Molecular recognition of an NAD(P)H-dependent oxidoreductase by a minibinder

A surface of small nonpolar side chains bordered by charges poses a twofold problem: a partner must fit closely enough to exclude water, yet accommodate the polar groups it covers. Such a site on an NAD(P)H-dependent oxidoreductase from Paenibacillaceae was the target of a 63-residue minibinder. All structures and binding effects described here were predicted by computation, and none was measured in a laboratory.

Target sequence: MSSEQQSITIVGLCGSTRKASYNRVLLRAAAAYLPSEATYLEAEIGELPFFNQDLESALPEQVASFVDMIRSADGLMISTPEYNYSVPGVLKNALEWGSRPSFGFPLNEKPVAIIGASRGIFGPVRGHRHLRDILFGCNAAPLSRPEVYVNHATAKINDEGTLVDEAAHDLLRAAAEALILAARMRT

Starting binder sequence: DKEDVVVLVYFPKKKAFVRLPMKIKKAKNYKEAVDKVRKKIKKELEKNGYDPDEDFEIYVAER

Computed backbone of the complex, before any changes:
């Protein structure tokens, strides 16, 4: 019984692989609101090879490690910008690897909090809509609320890389709380 | 007057996260809370067995 109240594992995915990503700042700012019993890990997606069914029978090590991390997660937090009105290609590729029947459907019924930042006035709204359709195809369980679209990111993340916007923090707290609640109900 | 915060510390060389609860003097806004954490974080890391001179990033959650 001691393990039933032990850590919930939350895995973060950042759709932007560049070092100075607003979405990586947002992801980690949200992760800071997770409770003390949550273990937070990040899965690196930028080094995954393009999905290819021929590789499923002899997985590259980085794919095997990624799939294992997704499988171990009680919930995911995905922070992603909008590229060309859609999700970044590297994120789509990671979700293709994370959804395979041959790996036991790692995303099946997985709770997902979706957050994101952009410089523009709309935030990553269109990209997040596409992400929800992708997750539906993976049979994942993205949260309906809160919707987290941090707009005007250049004004809200300072030169030290700190998210200073109070309203954004309120949304990130709500997202972390909703995710951990959903993860606990699943276990 | 003091407030409770949680600090998520990222060590980029190890690619590891550590979660540290801390108390700070009550801050008027989030930026001030982060500044107060920065003044104390190296001592708190050392107290908890971490290398305070290793590169790290902090992310502060006010309660």
């Amino acid at each position: 019984m001691s393990s039933e109240q032990q850590s919930i594992t939350i895995v973060g995915l950042c759709g932007s692989t560049r070092k100075a990503s607003y979405n990586r700042v947002l992801l980690r700012a949200a992760a800071a609101y997770l409770p003390s019993e949550a273990t937070y890990l990040e899965a690196e997606i930028g080094e995954l090879p393009f999905f290819n069914q021929d590789l499923e029978s002899a997985l590259p090590e980085q794919v095997a490690s990624f799939v294992d991390m997704i499988r171990s997660a009680d919930g995911l937090m995905i922070s992603t910008p909008e590229y060309n009105y859609s999700v970044p290609g590297v994120l789509k590729n990671a979700l293709e690897w994370g959804s395979r029947p041959s790996f036991g459907f790692p995303l099946n019924e997985k709770p997902v909090a979706i957050i994101g930042a952009s410089r523009g006035i709309f935030g990553p709204v269109r990209g997040h809509r596409h992400l929800r359709d992708i997750l539906f195809g993976c049979n994942a369980a993205p949260l309906s609320r809160p919707e987290v679209y941090v707009n005007h990111a250049t004004a809200k993340i300072n030169d030290e890389g700190t998210l200073v916007d109070e309203a954004a923090h309120d949304l990130l707290r709500a997202a972390a709380e909703a995710l951990i609640l959903a993860a606990r109900m699943r276990t | 007057d003091k407030e409770d915060v949680v600090v998520l510390v990222y060590f980029p060389k190890k690619k590891a996260f550590v979660r540290l609860p801390m108390k700070i003097k009550k801050a008027k806004n989030y930026k001030e809370a982060v500044d107060k954490v920065r003044k104390k974080i190296k001592k708190e890391l050392e107290k908890n067995g971490y290398d305070p001179d290793e590169d790290f990033e902090i992310y502060v959650a006010e309660r």

The binder's three strands lay across a target helix bearing Arg28, Ala29, Ala31, Ala32 and Tyr33. The binder's own helix met a neighbouring loop and helix of the target, around Glu160, Thr162, Glu166 and His169. Each variant carried two mutations in the binder and was compared with the current lead, initially the starting design.

1. The predicted outcome of Lys13→Arg with Tyr59→Phe for engagement of the target was a large loss. Binder Lys13, in a loop, had made no persistent contact, whereas Tyr59, on the third strand, had rested against target Arg28 and Ala29. Phenylalanine keeps the ring but lacks the hydroxyl, which may have suited the polar surroundings of an arginine. No reliable model of the complex emerged to test that idea.

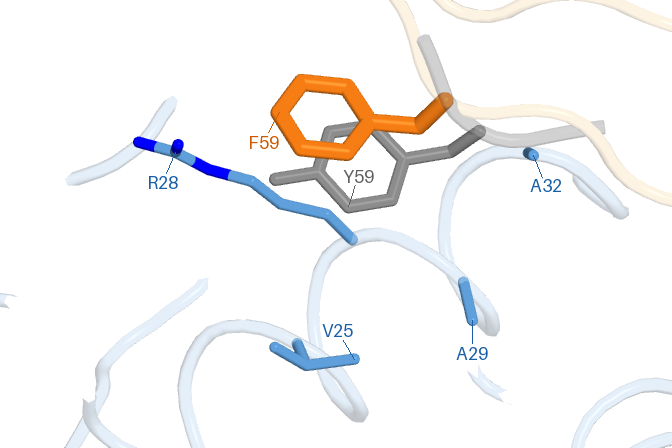
Tyr59→Phe beside target Val25, Arg28, Ala29 and Ala32, with the old side chain gray, the new one orange and target residues blue. The close-ups each come from a single predicted structure, whose polar contacts are dashed; the discussion ignores those that don't recur across predictions.

2. The binder carrying Leu8→Gln and Arg38→Tyr fell far short of the current lead in modelled binding. On the first strand, Leu8 had covered target Ala31 and Ala32; glutamine kept to Ala32 and hydrogen-bonded to its backbone. On the binder helix, tyrosine preserved Arg38's hydrogen bond to target Thr162 but replaced its salt bridge to Glu160 with simple packing. The binder also shifted, rearranging other contacts. The new hydrogen bond was probably poor compensation for the lost nonpolar cover and charge pairing.

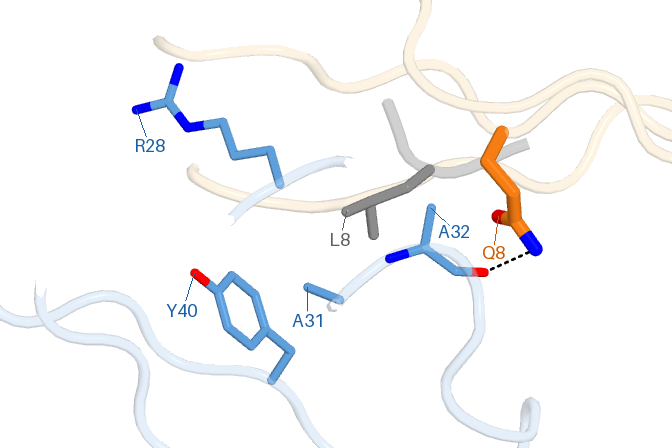
Leu8→Gln beside target Arg28, Ala31, Ala32 and Tyr40.

3. The Arg19→Leu, Arg38→Tyr variant was predicted to bind far less tightly than the current lead, and could not be placed on the target with confidence. Binder Arg19, on the second strand, had hydrogen-bonded to the backbone of target Ala31, Ala32 and Leu34, which a leucine side chain cannot do. Arg38→Tyr had now appeared in two large losses, casting suspicion on it without isolating its effect.

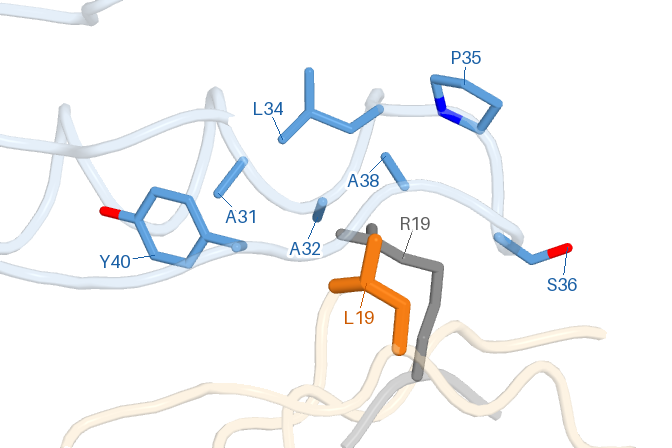
Arg19→Leu beside target Ala31, Ala32, Leu34, Pro35, Ser36, Ala38 and Tyr40.

4. Computationally, the binder carrying Arg38→Lys and Val60→Phe bound very unfavorably compared with the current lead. Lysine retains the charge that had paired with target Glu160, but has less reach and fewer hydrogen-bond donors. Binder Val60, on the third strand, had only grazed target Ala32, Tyr33 and His169, and a phenyl ring may have been too bulky there. Without a dependable model, either explanation remained open.

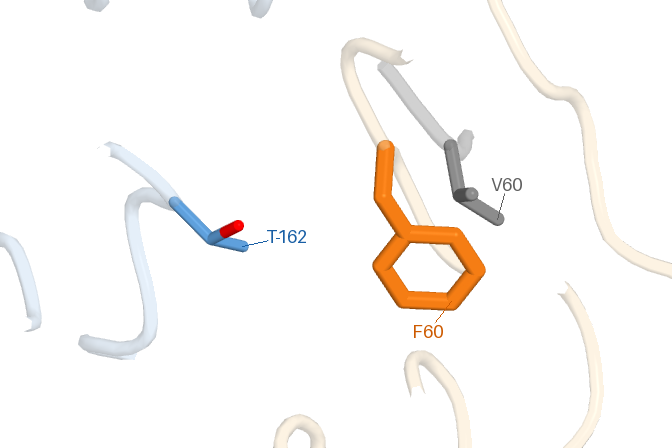
Val60→Phe with target Thr162.

5. For Val6→Gly with Tyr30→His, the predicted outcome was an improvement. Glycine gave up only a marginal contact between the first strand and target Ala32. On the binder helix, Tyr30 had packed against target Thr162, Leu163 and His169. Histidine kept the His169 packing and a backbone hydrogen bond to Glu166, and added a hydrogen bond to His169. A smaller ring able to donate or accept such bonds plausibly suited this polar edge, although the glycine may have contributed. This variant became the current lead.

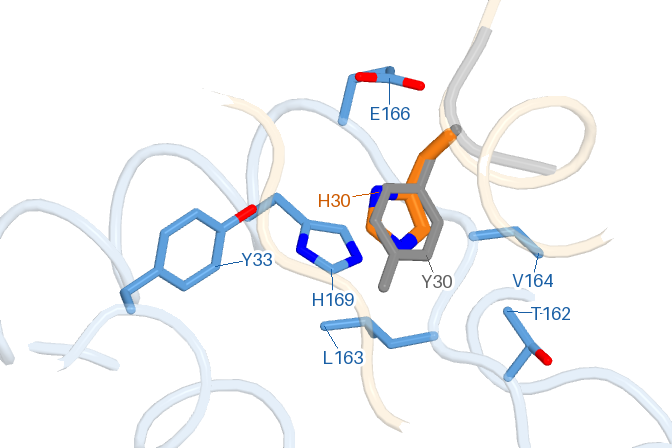
Tyr30→His beside target Tyr33, Thr162, Leu163, Val164, Glu166 and His169.

6. Bearing Tyr10→Trp and Asn29→Lys, the binder greatly underperformed the current lead in predicted binding. Tyr10, on the first strand, had lain against target Arg28, and the binder's loop residue Asn29 had brushed target Glu166. In principle tryptophan stacks well on arginine and lysine complements glutamate, yet no credible complex resulted. The former contacts did not explain the loss.

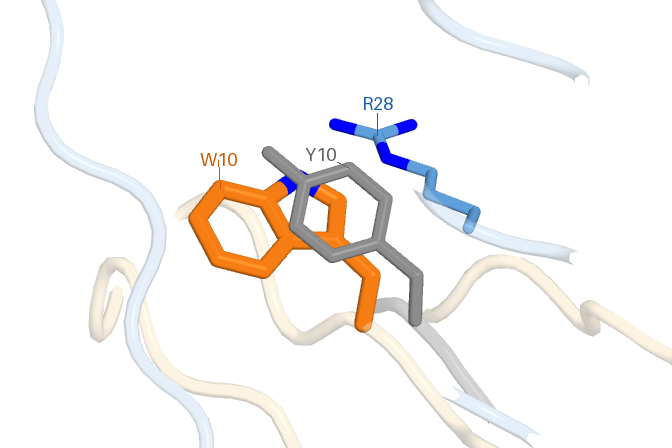
Tyr10→Trp beside target Arg28.

7. The Tyr10→Ser, Asp35→Asn variant was expected to bind less tightly than the current lead. Serine scarcely reached target Arg28, which the tyrosine ring had covered. Asparagine removed a binder helix charge that had lain close to the like charge of target Glu160, but formed no lasting contact. Packing on target Ala31, Thr162 and Val164 also lapsed, while contacts appeared at Pro35 and Ser36. Any relief of repulsion was apparently outweighed by lost packing.

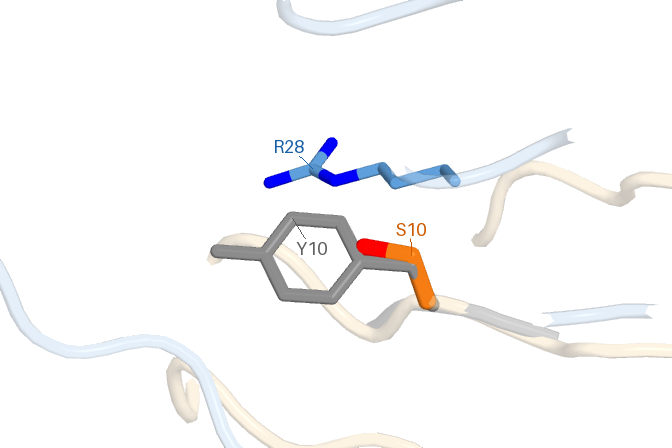
Tyr10→Ser beside target Arg28.

8. In the computation, the binder with Tyr59→Phe and Ala61→Glu compared very poorly with the current lead and found no well-defined position. The methyl group of binder Ala61, on the third strand, had sat against target Ala32 and Tyr33, where a larger, charged group would probably be cramped and short of water. Removal of the Tyr59 hydroxyl near target Arg28 had also featured in variant 1, so both mutations were suspect.

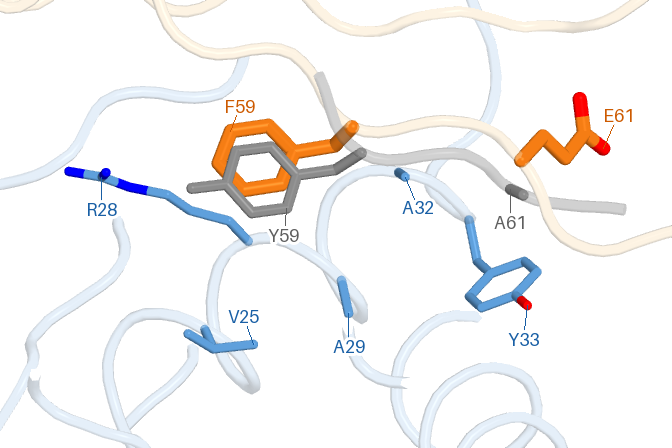
Tyr59→Phe and Ala61→Glu beside target Val25, Arg28, Ala29, Ala32 and Tyr33.

9. The modelled result of Tyr10→Phe with Ala61→Met was a large loss of engagement, again without a trustworthy complex. Phenylalanine retained a ring for target Arg28, and methionine offered a nonpolar chain to target Ala32 and Tyr33. Since neither introduced a charge, crowding at binder position 61 was a reasonable inference, though the missing tyrosine hydroxyl could also have mattered.

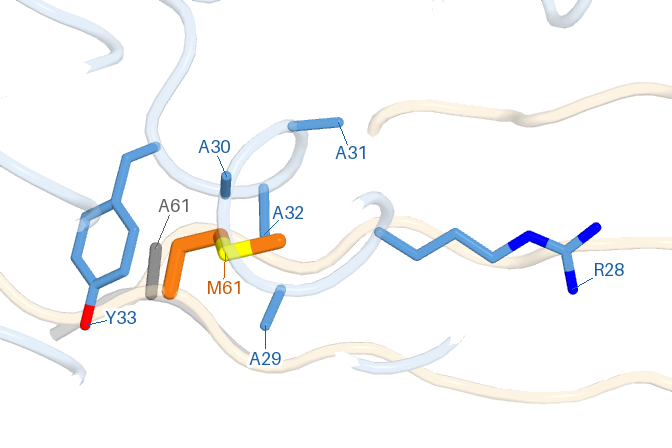
Ala61→Met beside target Arg28 to Tyr33, with the variant laid onto the earlier design's pose.

10. The binder carrying Arg19→Leu and Glu62→Arg outperformed the current lead in predicted binding. In the lead, Arg19 had hydrogen-bonded to the backbone of target Ala31, Leu34 and Ala38; leucine instead packed against Ala32, Leu34, Ser36 and Ala38, a largely nonpolar patch. On the third strand, Arg62 kept the backbone hydrogen bond to target Arg173 while removing a negative charge near Glu166. Binder Pro21 gained contact with target Ser36, though some packing on Ala31, Thr162 and Val164 was lost. Nonpolar burial and reduced repulsion may both have helped. The same leucine had appeared in variant 3, so its partner mutation or the background evidently mattered. This variant became the current lead.

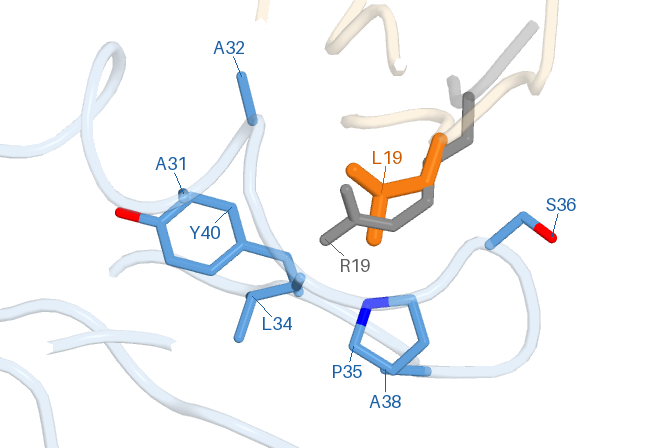
Arg19→Leu beside target Ala31, Ala32, Leu34, Pro35, Ser36, Ala38 and Tyr40.

11. The Lys31→Arg, Arg63→Lys variant was predicted to bind about as tightly as the current lead, which was retained. Either residue at position 31 of the binder helix only skimmed target Asn158 and Val164. The terminal Arg63 had packed against target Tyr33 and hydrogen-bonded to its backbone, whereas lysine made only glancing contacts. Both exchanges conserved charge, and these peripheral interactions seemed to count for little.

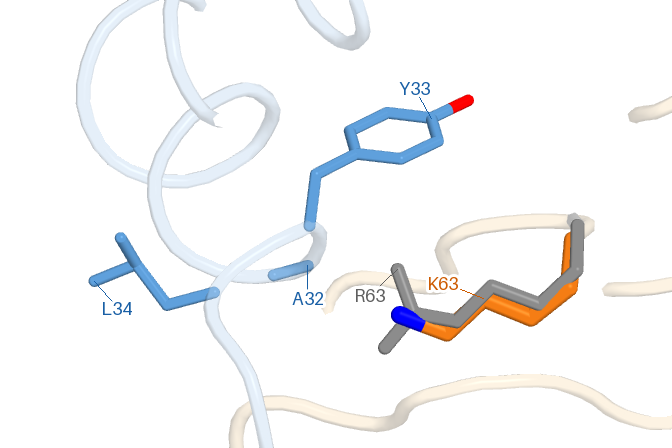
Arg63→Lys beside target Ala32, Tyr33 and Leu34.

12. Computationally, the binder carrying Leu8→Ile and Ala61→Pro bound far less favorably than the current lead, with no convincing placement. Leu8 had fitted among target Arg28, Ala32 and Tyr40, and isoleucine branches closer to the backbone. Proline lacks an amide hydrogen and may have distorted the strand that held Ala61 against target Ala32 and Tyr33.

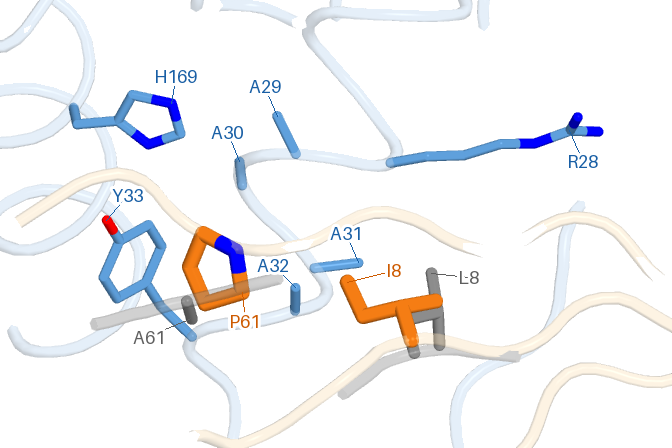
Leu8→Ile and Ala61→Pro beside target Arg28 to Tyr33 and His169, with the variant laid onto the earlier design's pose.

13. The predicted consequence of Leu8→Lys with Glu57→Ile was a large loss. No reliable complex was obtained, but both positions had bordered target Arg28. Isoleucine could not maintain the salt bridge from binder Glu57 on the third strand, and lysine would bring a like charge to where leucine had packed. Together they probably made the binder's surface inhospitable to that arginine.

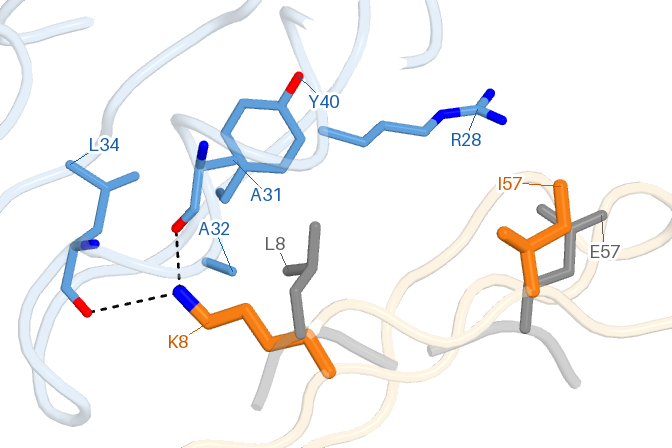
Leu8→Lys and Glu57→Ile beside target Arg28, Ala31, Ala32, Leu34 and Tyr40.

14. With Pro21→Val and Arg62→Lys, the binder matched the current lead in modelled binding and did not replace it. Valine, on the second strand, loosened proline's contact with target Ser36. Lysine preserved the positive charge and the hydrogen bond to target Arg173, which came from the binder's backbone and so needed no particular side chain. Elsewhere, binder His30 gained hydrogen bonds while Leu19 and Arg63 lost contacts, changes that may have offset one another.

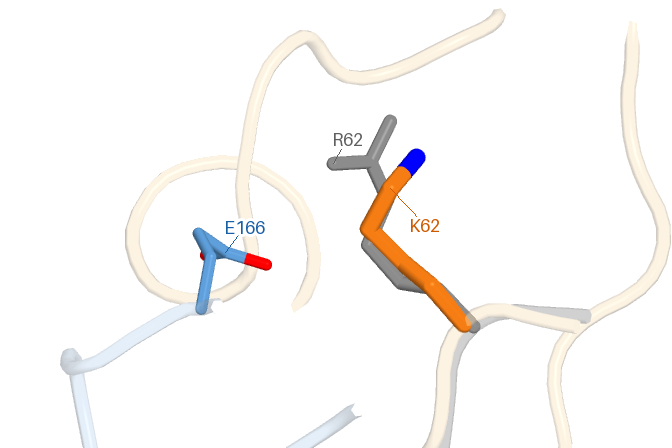
Arg62→Lys with target Glu166.

15. The Lys31→Glu, Lys39→Glu variant was expected to bind about as tightly as the current lead, which again stood. On the binder helix, Glu31 hydrogen-bonded to target Asn158 and packed against Val164, while position 39 stayed clear of the target. The salt bridge from binder Arg38 to target Glu160, absent in the lead, returned. These additions brought no net predicted gain, perhaps because water competes well for exposed polar groups.

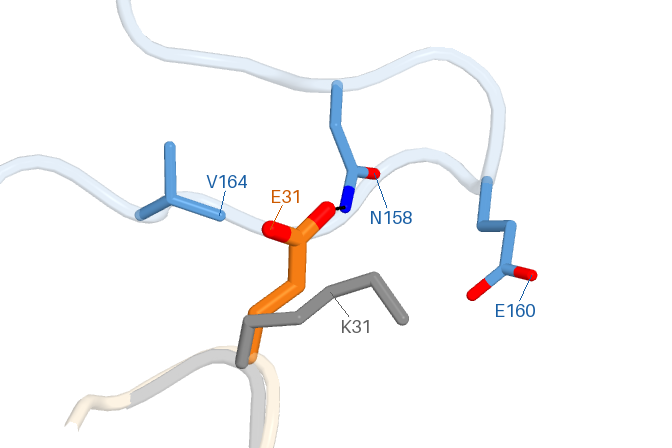
Lys31→Glu beside target Asn158, Glu160 and Val164.

16. By computation, the binder carrying Gly6→Val and Phe17→Tyr bound comparably to the current lead, and neither mutation was kept. The restored valine touched target Ser36. On the second strand, Phe17 had packed against target Arg28, Tyr40 and Glu42; tyrosine lay along Tyr40, Leu41 and Glu42 and hydrogen-bonded to Arg28 and Glu42. Those bonds may merely have repaid the cost of taking the hydroxyl out of water.

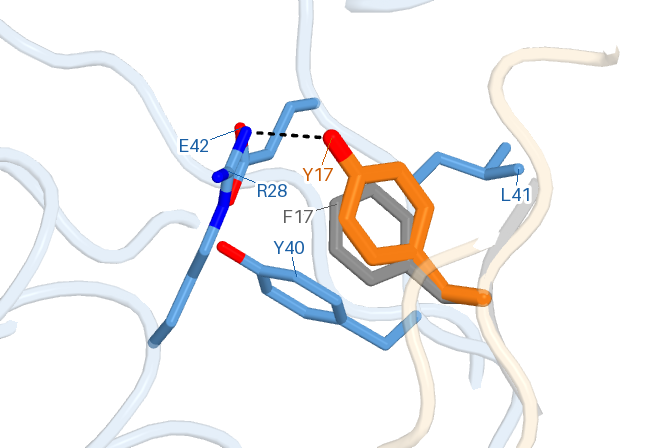
Phe17→Tyr beside target Arg28, Tyr40, Leu41 and Glu42.

17. For Leu8→Ile with Ala61→Val, the predicted outcome was a loss. Isoleucine kept target Ala32 and Tyr40 but exchanged Arg28 for Ala31, and valine extended alanine's contacts to target Ala29 and His169. Meanwhile binder Leu19 left target Ala32, and binder His30 lost its hydrogen bond to target His169. The branched side chains seemed to make their new contacts at the expense of the surrounding fit.

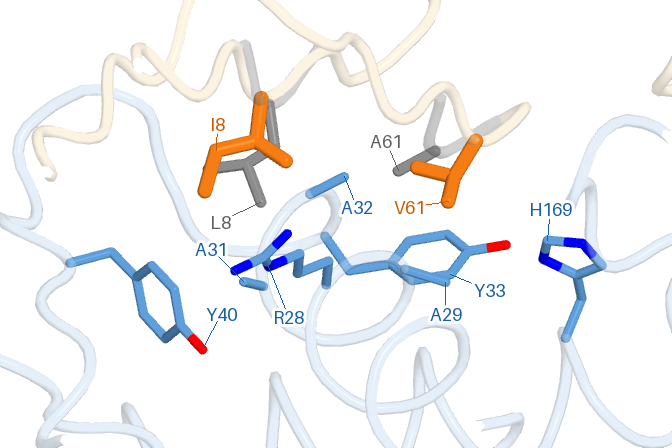
Leu8→Ile and Ala61→Val beside target Arg28, Ala29, Ala31, Ala32, Tyr33, Tyr40 and His169.

18. The binder carrying Asn29→Lys and Ala61→Met greatly underperformed the current lead in predicted binding, and its position was unresolved. Asn29 had been only lightly in touch with target Glu166, whereas Ala61 had sat directly on target Ala32 and Tyr33. Crowding by methionine would agree with every other replacement of Ala61, but Asn29→Lys had also accompanied a large loss before.

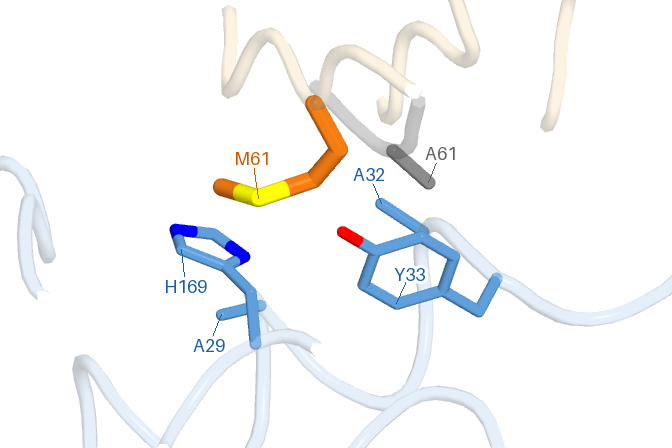
Ala61→Met beside target Ala29, Ala32, Tyr33 and His169.

The best design overall was variant 10, which carried Val6→Gly, Tyr30→His, Arg19→Leu and Glu62→Arg. It was predicted to bind far better than the starting design, through a confidently modelled interface.

Final binder sequence: DKEDVGVLVYFPKKKAFVLLPMKIKKAKNHKEAVDKVRKKIKKELEKNGYDPDEDFEIYVARR

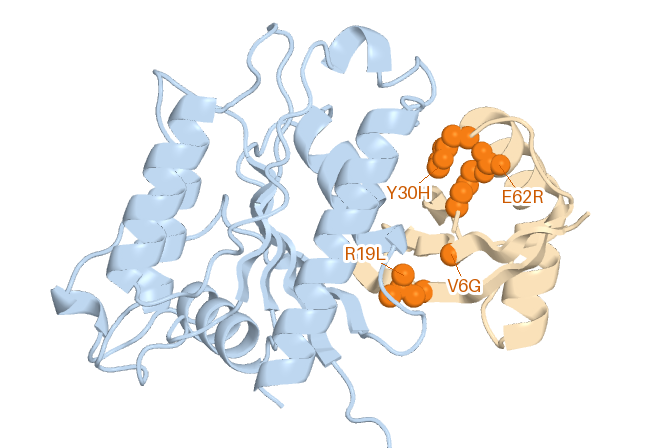
The final complex, with the target pale blue, the binder pale orange and the side chains that differ from the start as orange spheres.

Because mutations came in pairs, the preferences of single positions remained inferences. The predictions favored a close nonpolar fit around target Ala32, with leucine at binder positions 8 and 19 and a small alanine at 61. They favored enclosing target Arg28 with binder Tyr10, Tyr59, the acidic Glu57 and an aromatic ring at 17, either phenylalanine or tyrosine. At the polar edge they favored binder His30 against target His169, and arginine or lysine over glutamate at binder position 62, near target Glu166. Binder positions 6, 21, 31, 39 and 63 tolerated the alternatives tried. The changes to avoid, by these predictions, were enlarging Ala61, placing polar or β-branched residues at 8, and replacing Tyr10, Tyr59 or Glu57. Variants that altered binder Asn29 or Arg38 also fared poorly, although neither residue made a firm contact in the final model.